The target is a DUF493 domain-containing protein from Bacteroidales: MNGKIEILENDKNQRIDDFYLTFKKKLEEIHTFPSDYVFKFIVSAEQSNIAKVHSIFENADASFSMRDSKNGKYSSITVKAPVSDADDVVIYYRQVAAIDGVMML

The starting binder is an antibody Fv: VH: QVQLQQSGPRLVRPSQTLSLTCAISGDSISAELLYWSWIRQSPSRGLEWLGRTSFLLEWKNDYAVSVKSRITVNPDTSRNQFTLQLNSVTPEDTALYYCARLRRTPSDNKFDYWGQGTLVTVSS VL: QSALTQPASVSGSPGQSITISCTGTSSDPRFRGRVSWYQQHPDKAPKVLLYDVSKRPSGVSSRFSGSKSGNTASLTISGLQAEDQADYHCSSPGPKSSWVFGGGTKLTVL

Co-folded model of the target and the binder:
Amino acid sequence: MNGKIEILENDKNQRIDDFYLTFKKKLEEIHTFPSDYVFKFIVSAEQSNIAKVHSIFENADASFSMRDSKNGKYSSITVKAPVSDADDVVIYYRQVAAIDGVMML
Amino acid sequence: QVQLQQSGPRLVRPSQTLSLTCAISGDSISAELLYWSWIRQSPSRGLEWLGRTSFLLEWKNDYAVSVKSRITVNPDTSRNQFTLQLNSVTPEDTALYYCARLRRTPSDNKFDYWGQGTLVTVSS
Amino acid sequence: QSALTQPASVSGSPGQSITISCTGTSSDPRFRGRVSWYQQHPDKAPKVLLYDVSKRPSGVSSRFSGSKSGNTASLTISGLQAEDQADYHCSSPGPKSSWVFGGGTKLTVL
Repeated sequence: MNGKIEILENDKNQRIDDFYLTFKKKLEEIHTFPSDYVFKFIVSAEQSNIAKVHSIFENADASFSMRDSKNGKYSSITVKAPVSDADDVVIYYRQVAAIDGVMML
Repeated sequence: QVQLQQSGPRLVRPSQTLSLTCAISGDSISAELLYWSWIRQSPSRGLEWLGRTSFLLEWKNDYAVSVKSRITVNPDTSRNQFTLQLNSVTPEDTALYYCARLRRTPSDNKFDYWGQGTLVTVSS
Repeated sequence: QSALTQPASVSGSPGQSITISCTGTSSDPRFRGRVSWYQQHPDKAPKVLLYDVSKRPSGVSSRFSGSKSGNTASLTISGLQAEDQADYHCSSPGPKSSWVFGGGTKLTVL
């Protein structure tokens, strides 16, 4: 059972890495860097998750805007931050993706 | 503790290839968010970034436009080192060559470790 | 020709404050948000003093401070000491994932 669980977990991690690699290559084809980049996230509307997103960008010259869902369970967070290349975009997305309860848009 | 140790010849003839090696201890060349760079300093002044190799999901190389047609930077993961090859050198390539690590995280962007430097003379 | 312009030399007396400028040719402040400063003593490799304009690595004296305004970043050294005599280089990201350095500034402590 543990070996089967490890195989399924490795397949999931490979698909995530494949997504980011494809995304990075696409950014390099269509985006001009350096630039401002607009990140969009959906988070559970708990203060700790919102604070975690803010802390990831705290050293960037970033601007934030937020909108709560109508039922108050979720917030959309938009972050406009300067990035030097596609690697910066991937680094930010991977760090935010590690927060439980955050969805990328 | 991270250390970068350089090696390579100090005299290269014009039109030949300059080759330098930077050996890394206390860190892994394939660690993500680390960029392994070559920077040179001419005898009179001035630091000039030449290029880098880095790993983020795949190996990627980036080079300065001024040398892009002549430069190769290669990682060697089995020896935990990276190399500079600069083809078709001229006396204008005479410089003090450094390798350096750039740490690139959302909270950190600096060349924090440097090799000891190698003075390379290009002369007949 | 460097894309970042620094004065060739500055001088000051012990106890004084001095400022070294680093001016870019681009008006894009995103490059200047990643300005770093390096101190280089004779026959030594550069050592980072500041990064991301104003942040100090652990072990760097608070006498070193940084700022920016428009296209210009500044390194300020307060309470000058003899050991501050060195070359100072600024750096920032450049196009196509490159990095650029200023021409360097020689600081003489009189």

The site is largely helical. One target stretch presents D17, Y20, L21, K24, K25 and E28. Another places the acids D87 and D88 beside V90, I91, Y92 and R94, and is preceded by strand residues P82 and V83 and loop residues S84 and D85. Numbering is sequential along each chain, without an antibody scheme. The structures and binding effects here are model predictions, so experiments might show something different.

Round 1 tries heavy-chain P106→V / light-chain D28→L. The proline rests against target I91, Y92 and Q95, while the aspartate has no stable partner. The pair is predicted to be tolerated, without gain, and the starting design remains the current lead. Valine covers the same patch and leucine stays out of contact, suggesting that a small nonpolar substitute can do the proline's job.

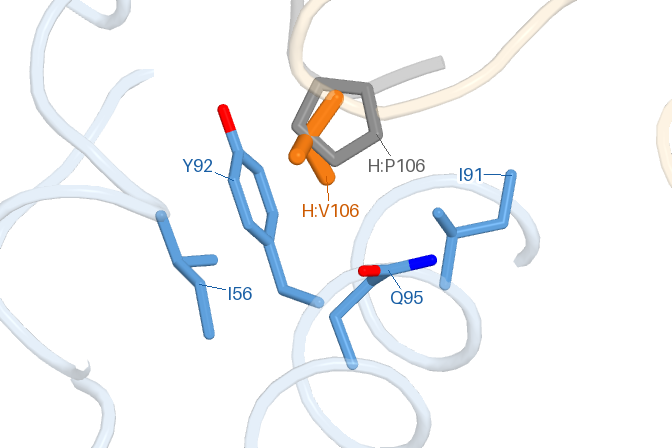
Heavy-chain P106→V is shown near target I91, Y92 and Q95, with the old side chain gray, the new one orange and target residues blue. In every panel, a dashed line is a polar contact in that particular model; the description keeps to bonds found in a majority of the models.

Round 2 combines heavy-chain L57→I / light-chain S97→E. The leucine lies against target D17, Y20 and L21, and the serine hydrogen-bonds to target D85. The modelled interface deteriorates sharply, leaving no reliable placement. Glutamate may repel D85, though the altered branching of isoleucine could also matter.

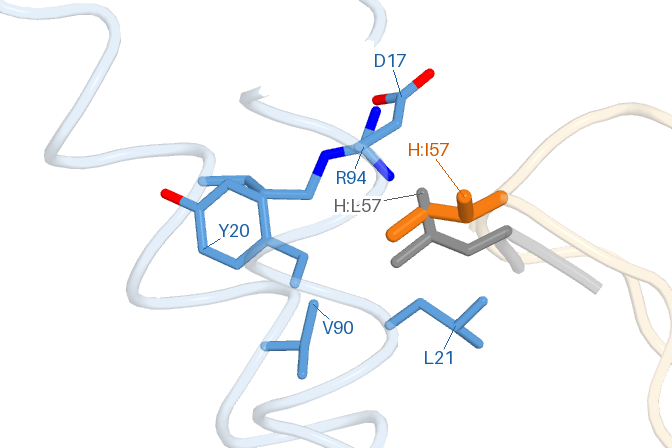
Heavy-chain L57→I is shown beside target D17, Y20 and L21.

Round 3 brings heavy-chain L56→Y / S107→Y. The leucine contacts target D87, V90 and I91 and makes a backbone hydrogen bond to target K24, while the serine touches target N59. The change is predicted to be damaging. Heavy-chain Y56 keeps only V90 and I91, heavy-chain Y107 meets target I56, and the salt bridge from heavy-chain E32 to target R94 disappears. The added bulk may shift the fit.

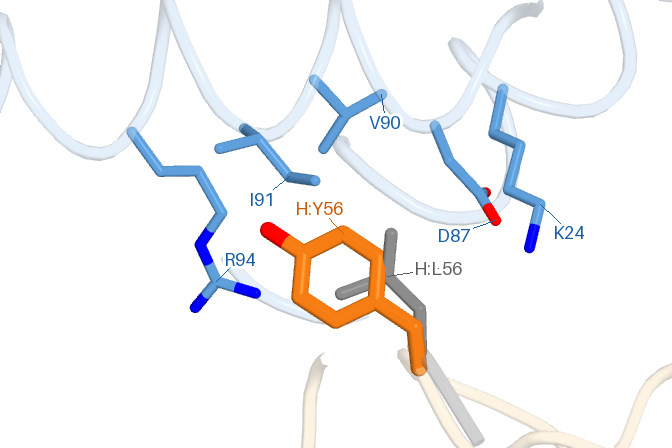
Heavy-chain L56→Y appears among target K24, D87, V90 and I91.

In round 4, heavy-chain K60→Y / light-chain R30→W replaces a lysine paired with target E28 and an arginine lying against target D36. The predicted damage is severe, and the binding geometry becomes uncertain. Removing positive charges beside target acids is a plausible cause.

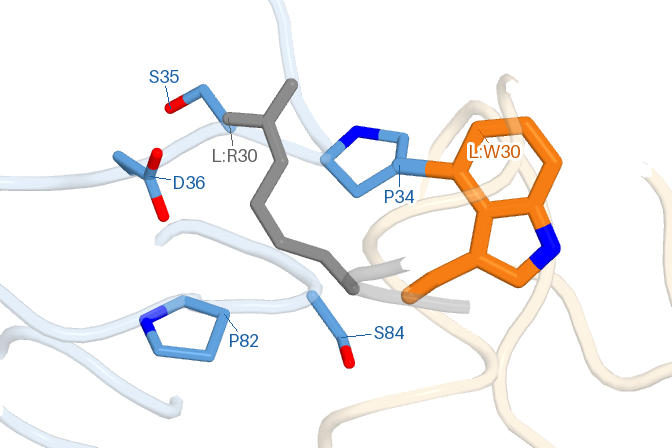
Light-chain R30→W is drawn with target P34, S35 and D36.

Round 5 makes light-chain D28→V alone, at a position with no persistent target contact. The mutation is predicted to be neutral and is not kept. Valine also stays free, and new contacts from heavy-chain R104 to target I91 and light-chain R32 to target P82 bring no net benefit.

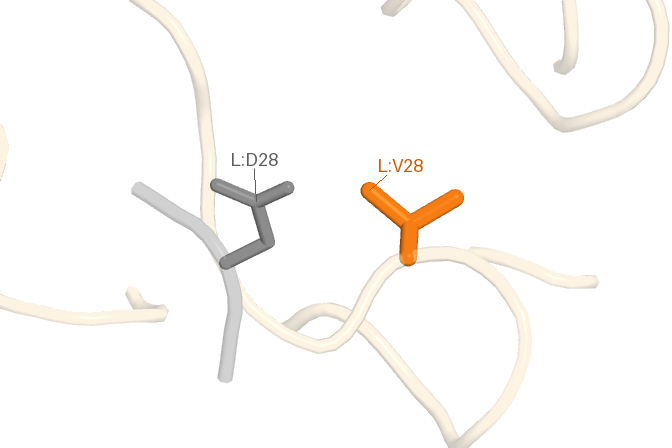
Light-chain D28→V is shown with the old binder laid onto the new pose and no target residue close enough to draw.

Round 6 tests heavy-chain K60→R / R104→M. The lysine pairs with target E28, and the arginine with target D85 and D88. The modelled interface deteriorates greatly, and no dependable pose emerges. Since the first swap preserves charge, the neutral methionine is the likelier culprit, although neither is isolated.

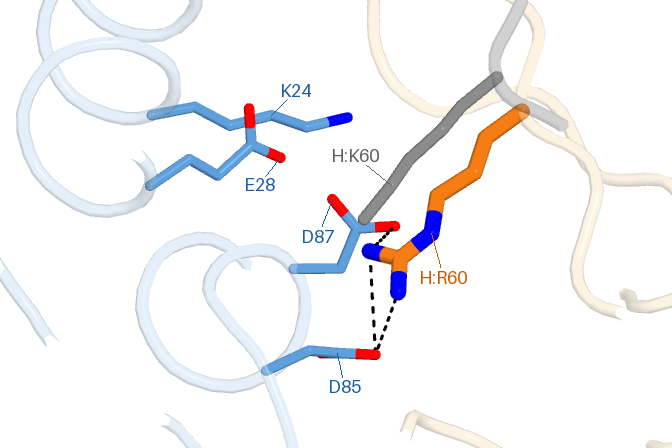
Heavy-chain K60→R is shown near target K24 and E28.

Round 7 makes heavy-chain L33→T, shortening a side chain that leans on target I91. This is predicted to be tolerated, and the current lead stands. Threonine loses the contact, which suggests that the leucine contributes little there.

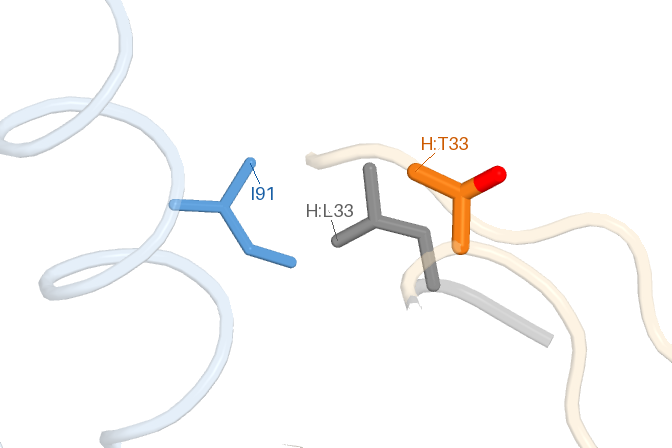
Heavy-chain L33→T appears beside target I91.

Round 8 applies heavy-chain E32→W to the salt-bridge partner of target R94. This single mutation is predicted to be highly damaging. The antibody can no longer be placed with confidence, probably because the charge pair is lost, the indole is too large, or both.

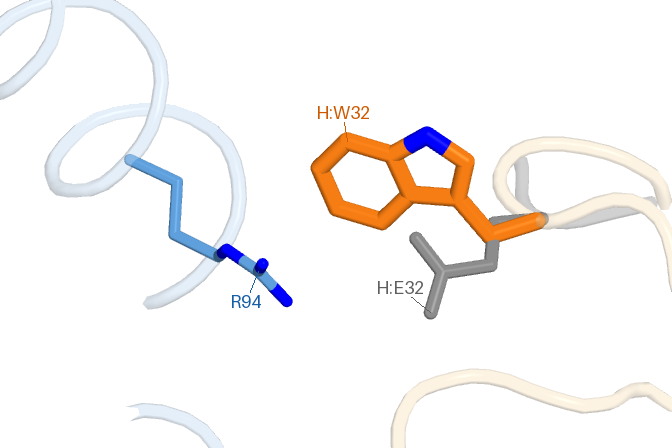
Heavy-chain E32→W is drawn with target R94.

Round 9 introduces heavy-chain L33→K / L57→K, where the first leucine touches target I91 and the second target D17, Y20 and L21. A steep deterioration of the modelled interface follows, with no trustworthy pose. Burying charge against nonpolar side chains is costly and could explain trouble at either position.

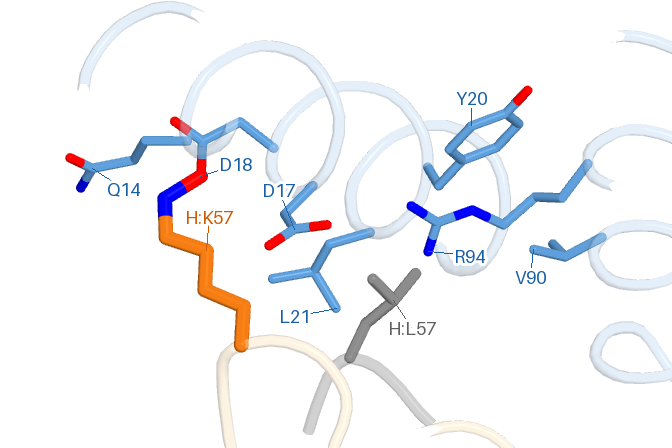
Heavy-chain L57→K is shown among target D17, Y20, L21 and R94.

Round 10 puts heavy-chain L56→D where leucine nestles against target D87, V90 and I91. The mutation is predicted to be severely damaging, and the complex is left ill defined. Aspartate presumably gives up hydrophobic packing while bringing a like charge close to D87.

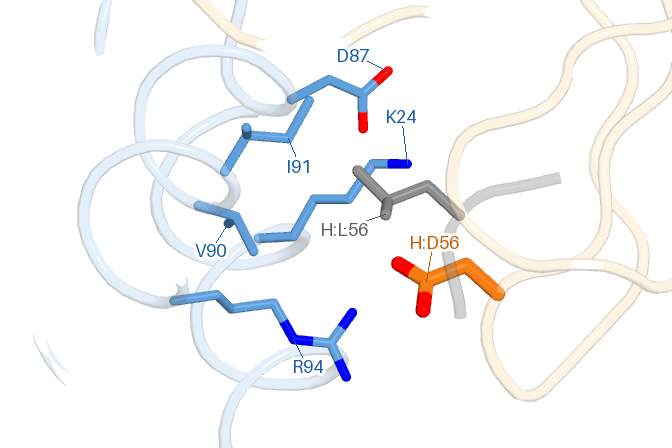
Heavy-chain L56→D appears with target K24, D87, V90 and I91.

Round 11 tries heavy-chain L57→W, at the contact with target D17, Y20 and L21. The modelled interface deteriorates. The pose is too uncertain to read new contacts, but tryptophan may be too bulky for this helical surface.

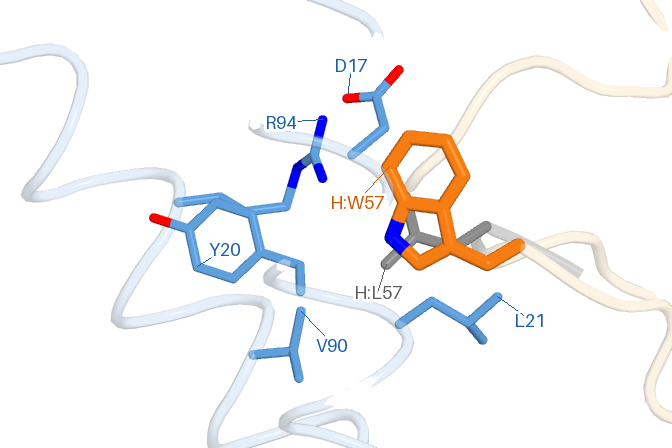
Heavy-chain L57→W is drawn beside target D17, Y20 and L21.

Round 12 pairs heavy-chain R104→Y / P106→D. The arginine bridges target D85 and D88, and the proline covers target I91, Y92 and Q95. Together they are predicted to be very damaging, with no settled binding mode. Removing a positive charge and adding a negative one probably suits this acidic neighborhood poorly.

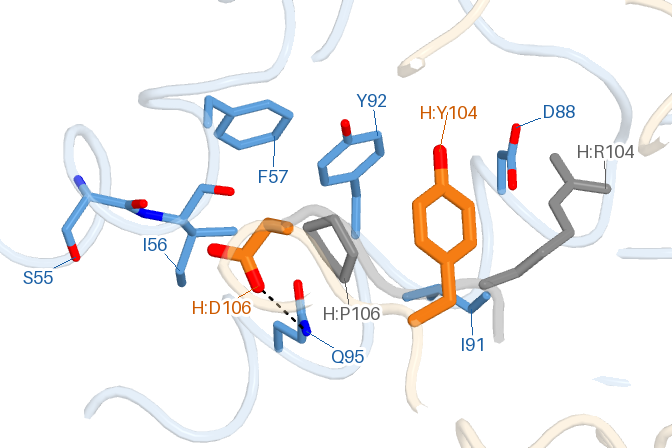
Heavy-chain R104→Y / P106→D is shown with target D88, I91, Y92 and Q95.

Round 13 makes heavy-chain R104→K, again changing the partner of target D85 and D88. The mutation is predicted to be advantageous, and this design becomes the current lead. Lysine keeps the salt bridges, while heavy-chain Y35 now presses against target D87 and light-chain R34 hydrogen-bonds to target Y92. A more compact charged group may let its neighbors settle closer.

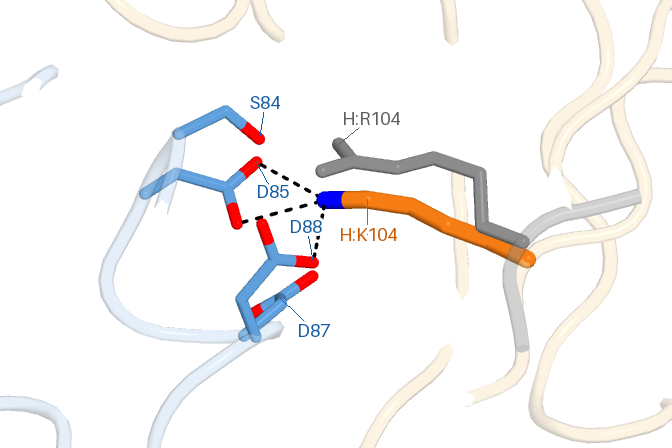
Heavy-chain R104→K appears among target S84, D85, D87 and D88.

In round 14, heavy-chain Y35→G replaces the tyrosine that both contacts and hydrogen-bonds to target D87. The modelled interface deteriorates. Glycine makes no lasting contact, heavy-chain R52 loses its salt bridge to target D85, and light-chain R34 trades target Y92 for D88. The ring seems to support the surrounding polar network.

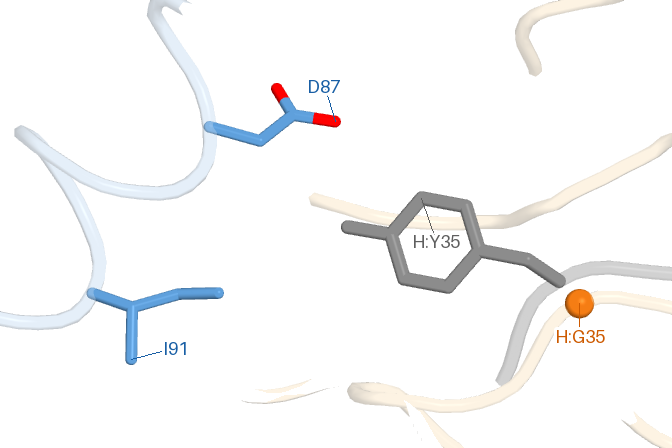
Heavy-chain Y35→G is drawn with target D87 and I91.

Round 15 tests heavy-chain P106→L / light-chain R32→F. In the current lead the proline touches target I56, I91, Y92 and Q95, and the arginine has no regular partner. The combination is predicted to be damaging. Leucine loses target I56, heavy-chain Y35 loosens from target D87 and light-chain P93 from target S84, although light-chain F31 gains target S35, D36 and P82. This looks like an unfavorable shift that either mutation could cause.

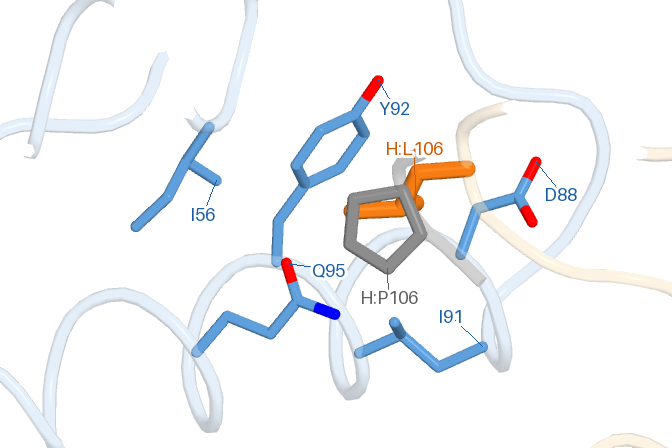
Heavy-chain P106→L is shown near target I56, I91, Y92 and Q95.

Round 16 combines heavy-chain L57→M / S107→L. The leucine sits on target D17, Y20 and L21, while the serine only grazes target N59. Here the modelled interface deteriorates. Methionine keeps the same partners and the new leucine reaches target A60, but heavy-chain P106 loses target Q95 and light-chain R34 loses its bond to target Y92. A displaced CDR-H3 loop is one possible explanation.

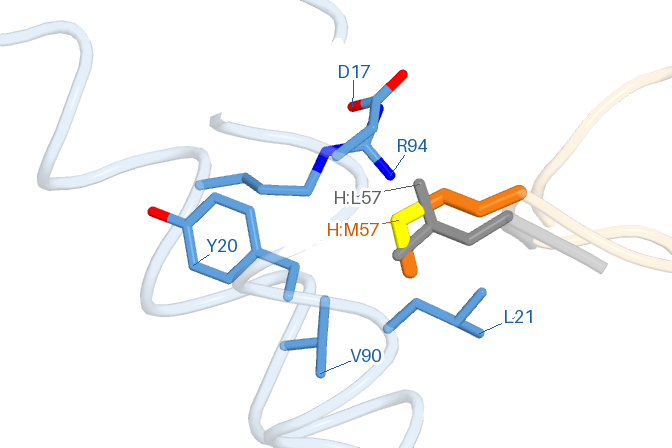
Heavy-chain L57→M appears beside target D17, Y20 and L21.

Round 17 makes heavy-chain L33→Y at the contact with target I91. The modelled interface improves, and the tyrosine joins heavy-chain K104 in the current lead. Its partner is still I91, so the contacts alone do not explain the gain, though a ring may cover that side chain more fully.

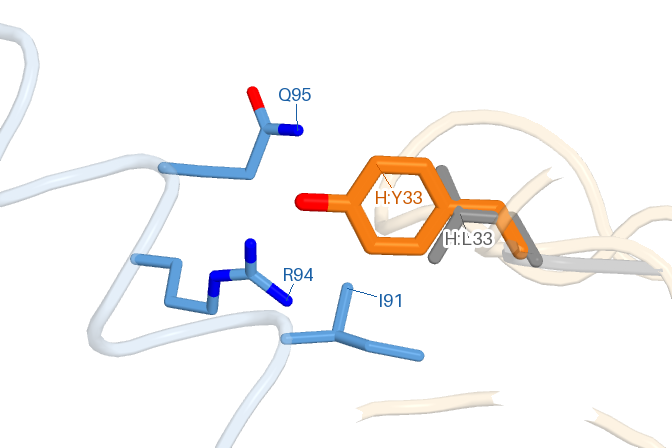
Heavy-chain L33→Y is drawn with target I91, R94 and Q95.

Round 18 brings light-chain R34→L / K55→H. The arginine hydrogen-bonds to target Y92, and the lysine just brushes target N59. The pair is predicted to be advantageous and is carried forward. Leucine lies against target P82, V83 and S84, and histidine against N59. Elsewhere, heavy-chain K104 meets target D87, heavy-chain N109 hydrogen-bonds to target D88, and light-chain framework K68 pairs with target D61. The new packing may seat the antibody more snugly, but neither mutation can take the credit alone.

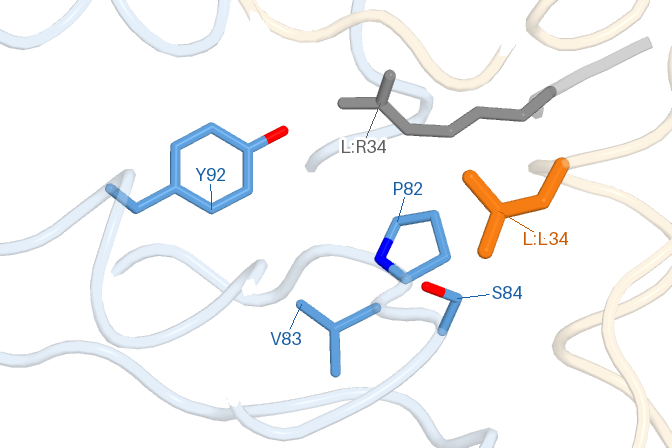
Light-chain R34→L is shown with target P82, V83, S84 and Y92.

The best design carries heavy-chain L33→Y / R104→K and light-chain R34→L / K55→H, and its confidently modelled interface improves greatly on the start: VH: QVQLQQSGPRLVRPSQTLSLTCAISGDSISAEYLYWSWIRQSPSRGLEWLGRTSFLLEWKNDYAVSVKSRITVNPDTSRNQFTLQLNSVTPEDTALYYCARLRKTPSDNKFDYWGQGTLVTVSS VL: QSALTQPASVSGSPGQSITISCTGTSSDPRFRGLVSWYQQHPDKAPKVLLYDVSHRPSGVSSRFSGSKSGNTASLTISGLQAEDQADYHCSSPGPKSSWVFGGGTKLTVL

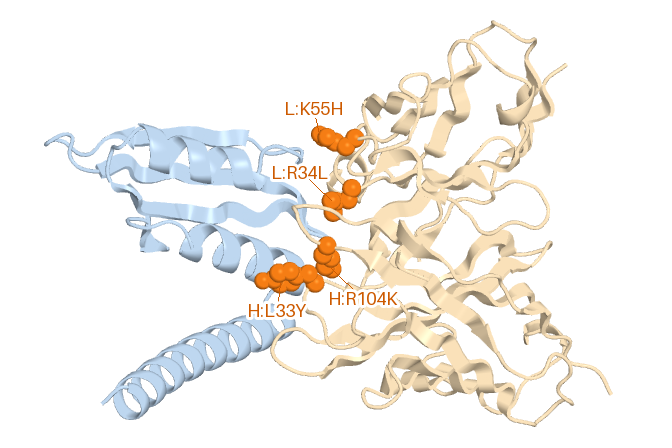
The whole final complex shows the target in pale blue, the binder in pale orange and the side chains that differ from the start as orange spheres.

For this target, the predictions favor matched charges around well-fitted nonpolar contacts. The acidic patch at target D85, D87 and D88 wants positive residues at heavy-chain 52 and 104, with lysine preferred at 104, supported by hydrogen bonds from heavy-chain Y35 and N109 and light-chain S97. Heavy-chain E32, E58 and K60 supply the opposite charges for target R94, K25 and E28, respectively.

Leucine remains the favored choice at heavy-chain 56 and 57, against target V90 and target Y20 and L21, and tyrosine at heavy-chain 33 suits target I91. Light-chain L34 and H55 are favored together, facing the target's P82 strand and N59 loop. The changes to avoid are an acid at heavy-chain 56, tryptophan at heavy-chain 32 or 57, and removal of the heavy-chain Y35 side chain. With less certainty, because the evidence comes from paired mutations, the predictions also argue against losing the positive charge at heavy-chain 60 or 104, enlarging heavy-chain 107, or adding acids near target D85 and D88.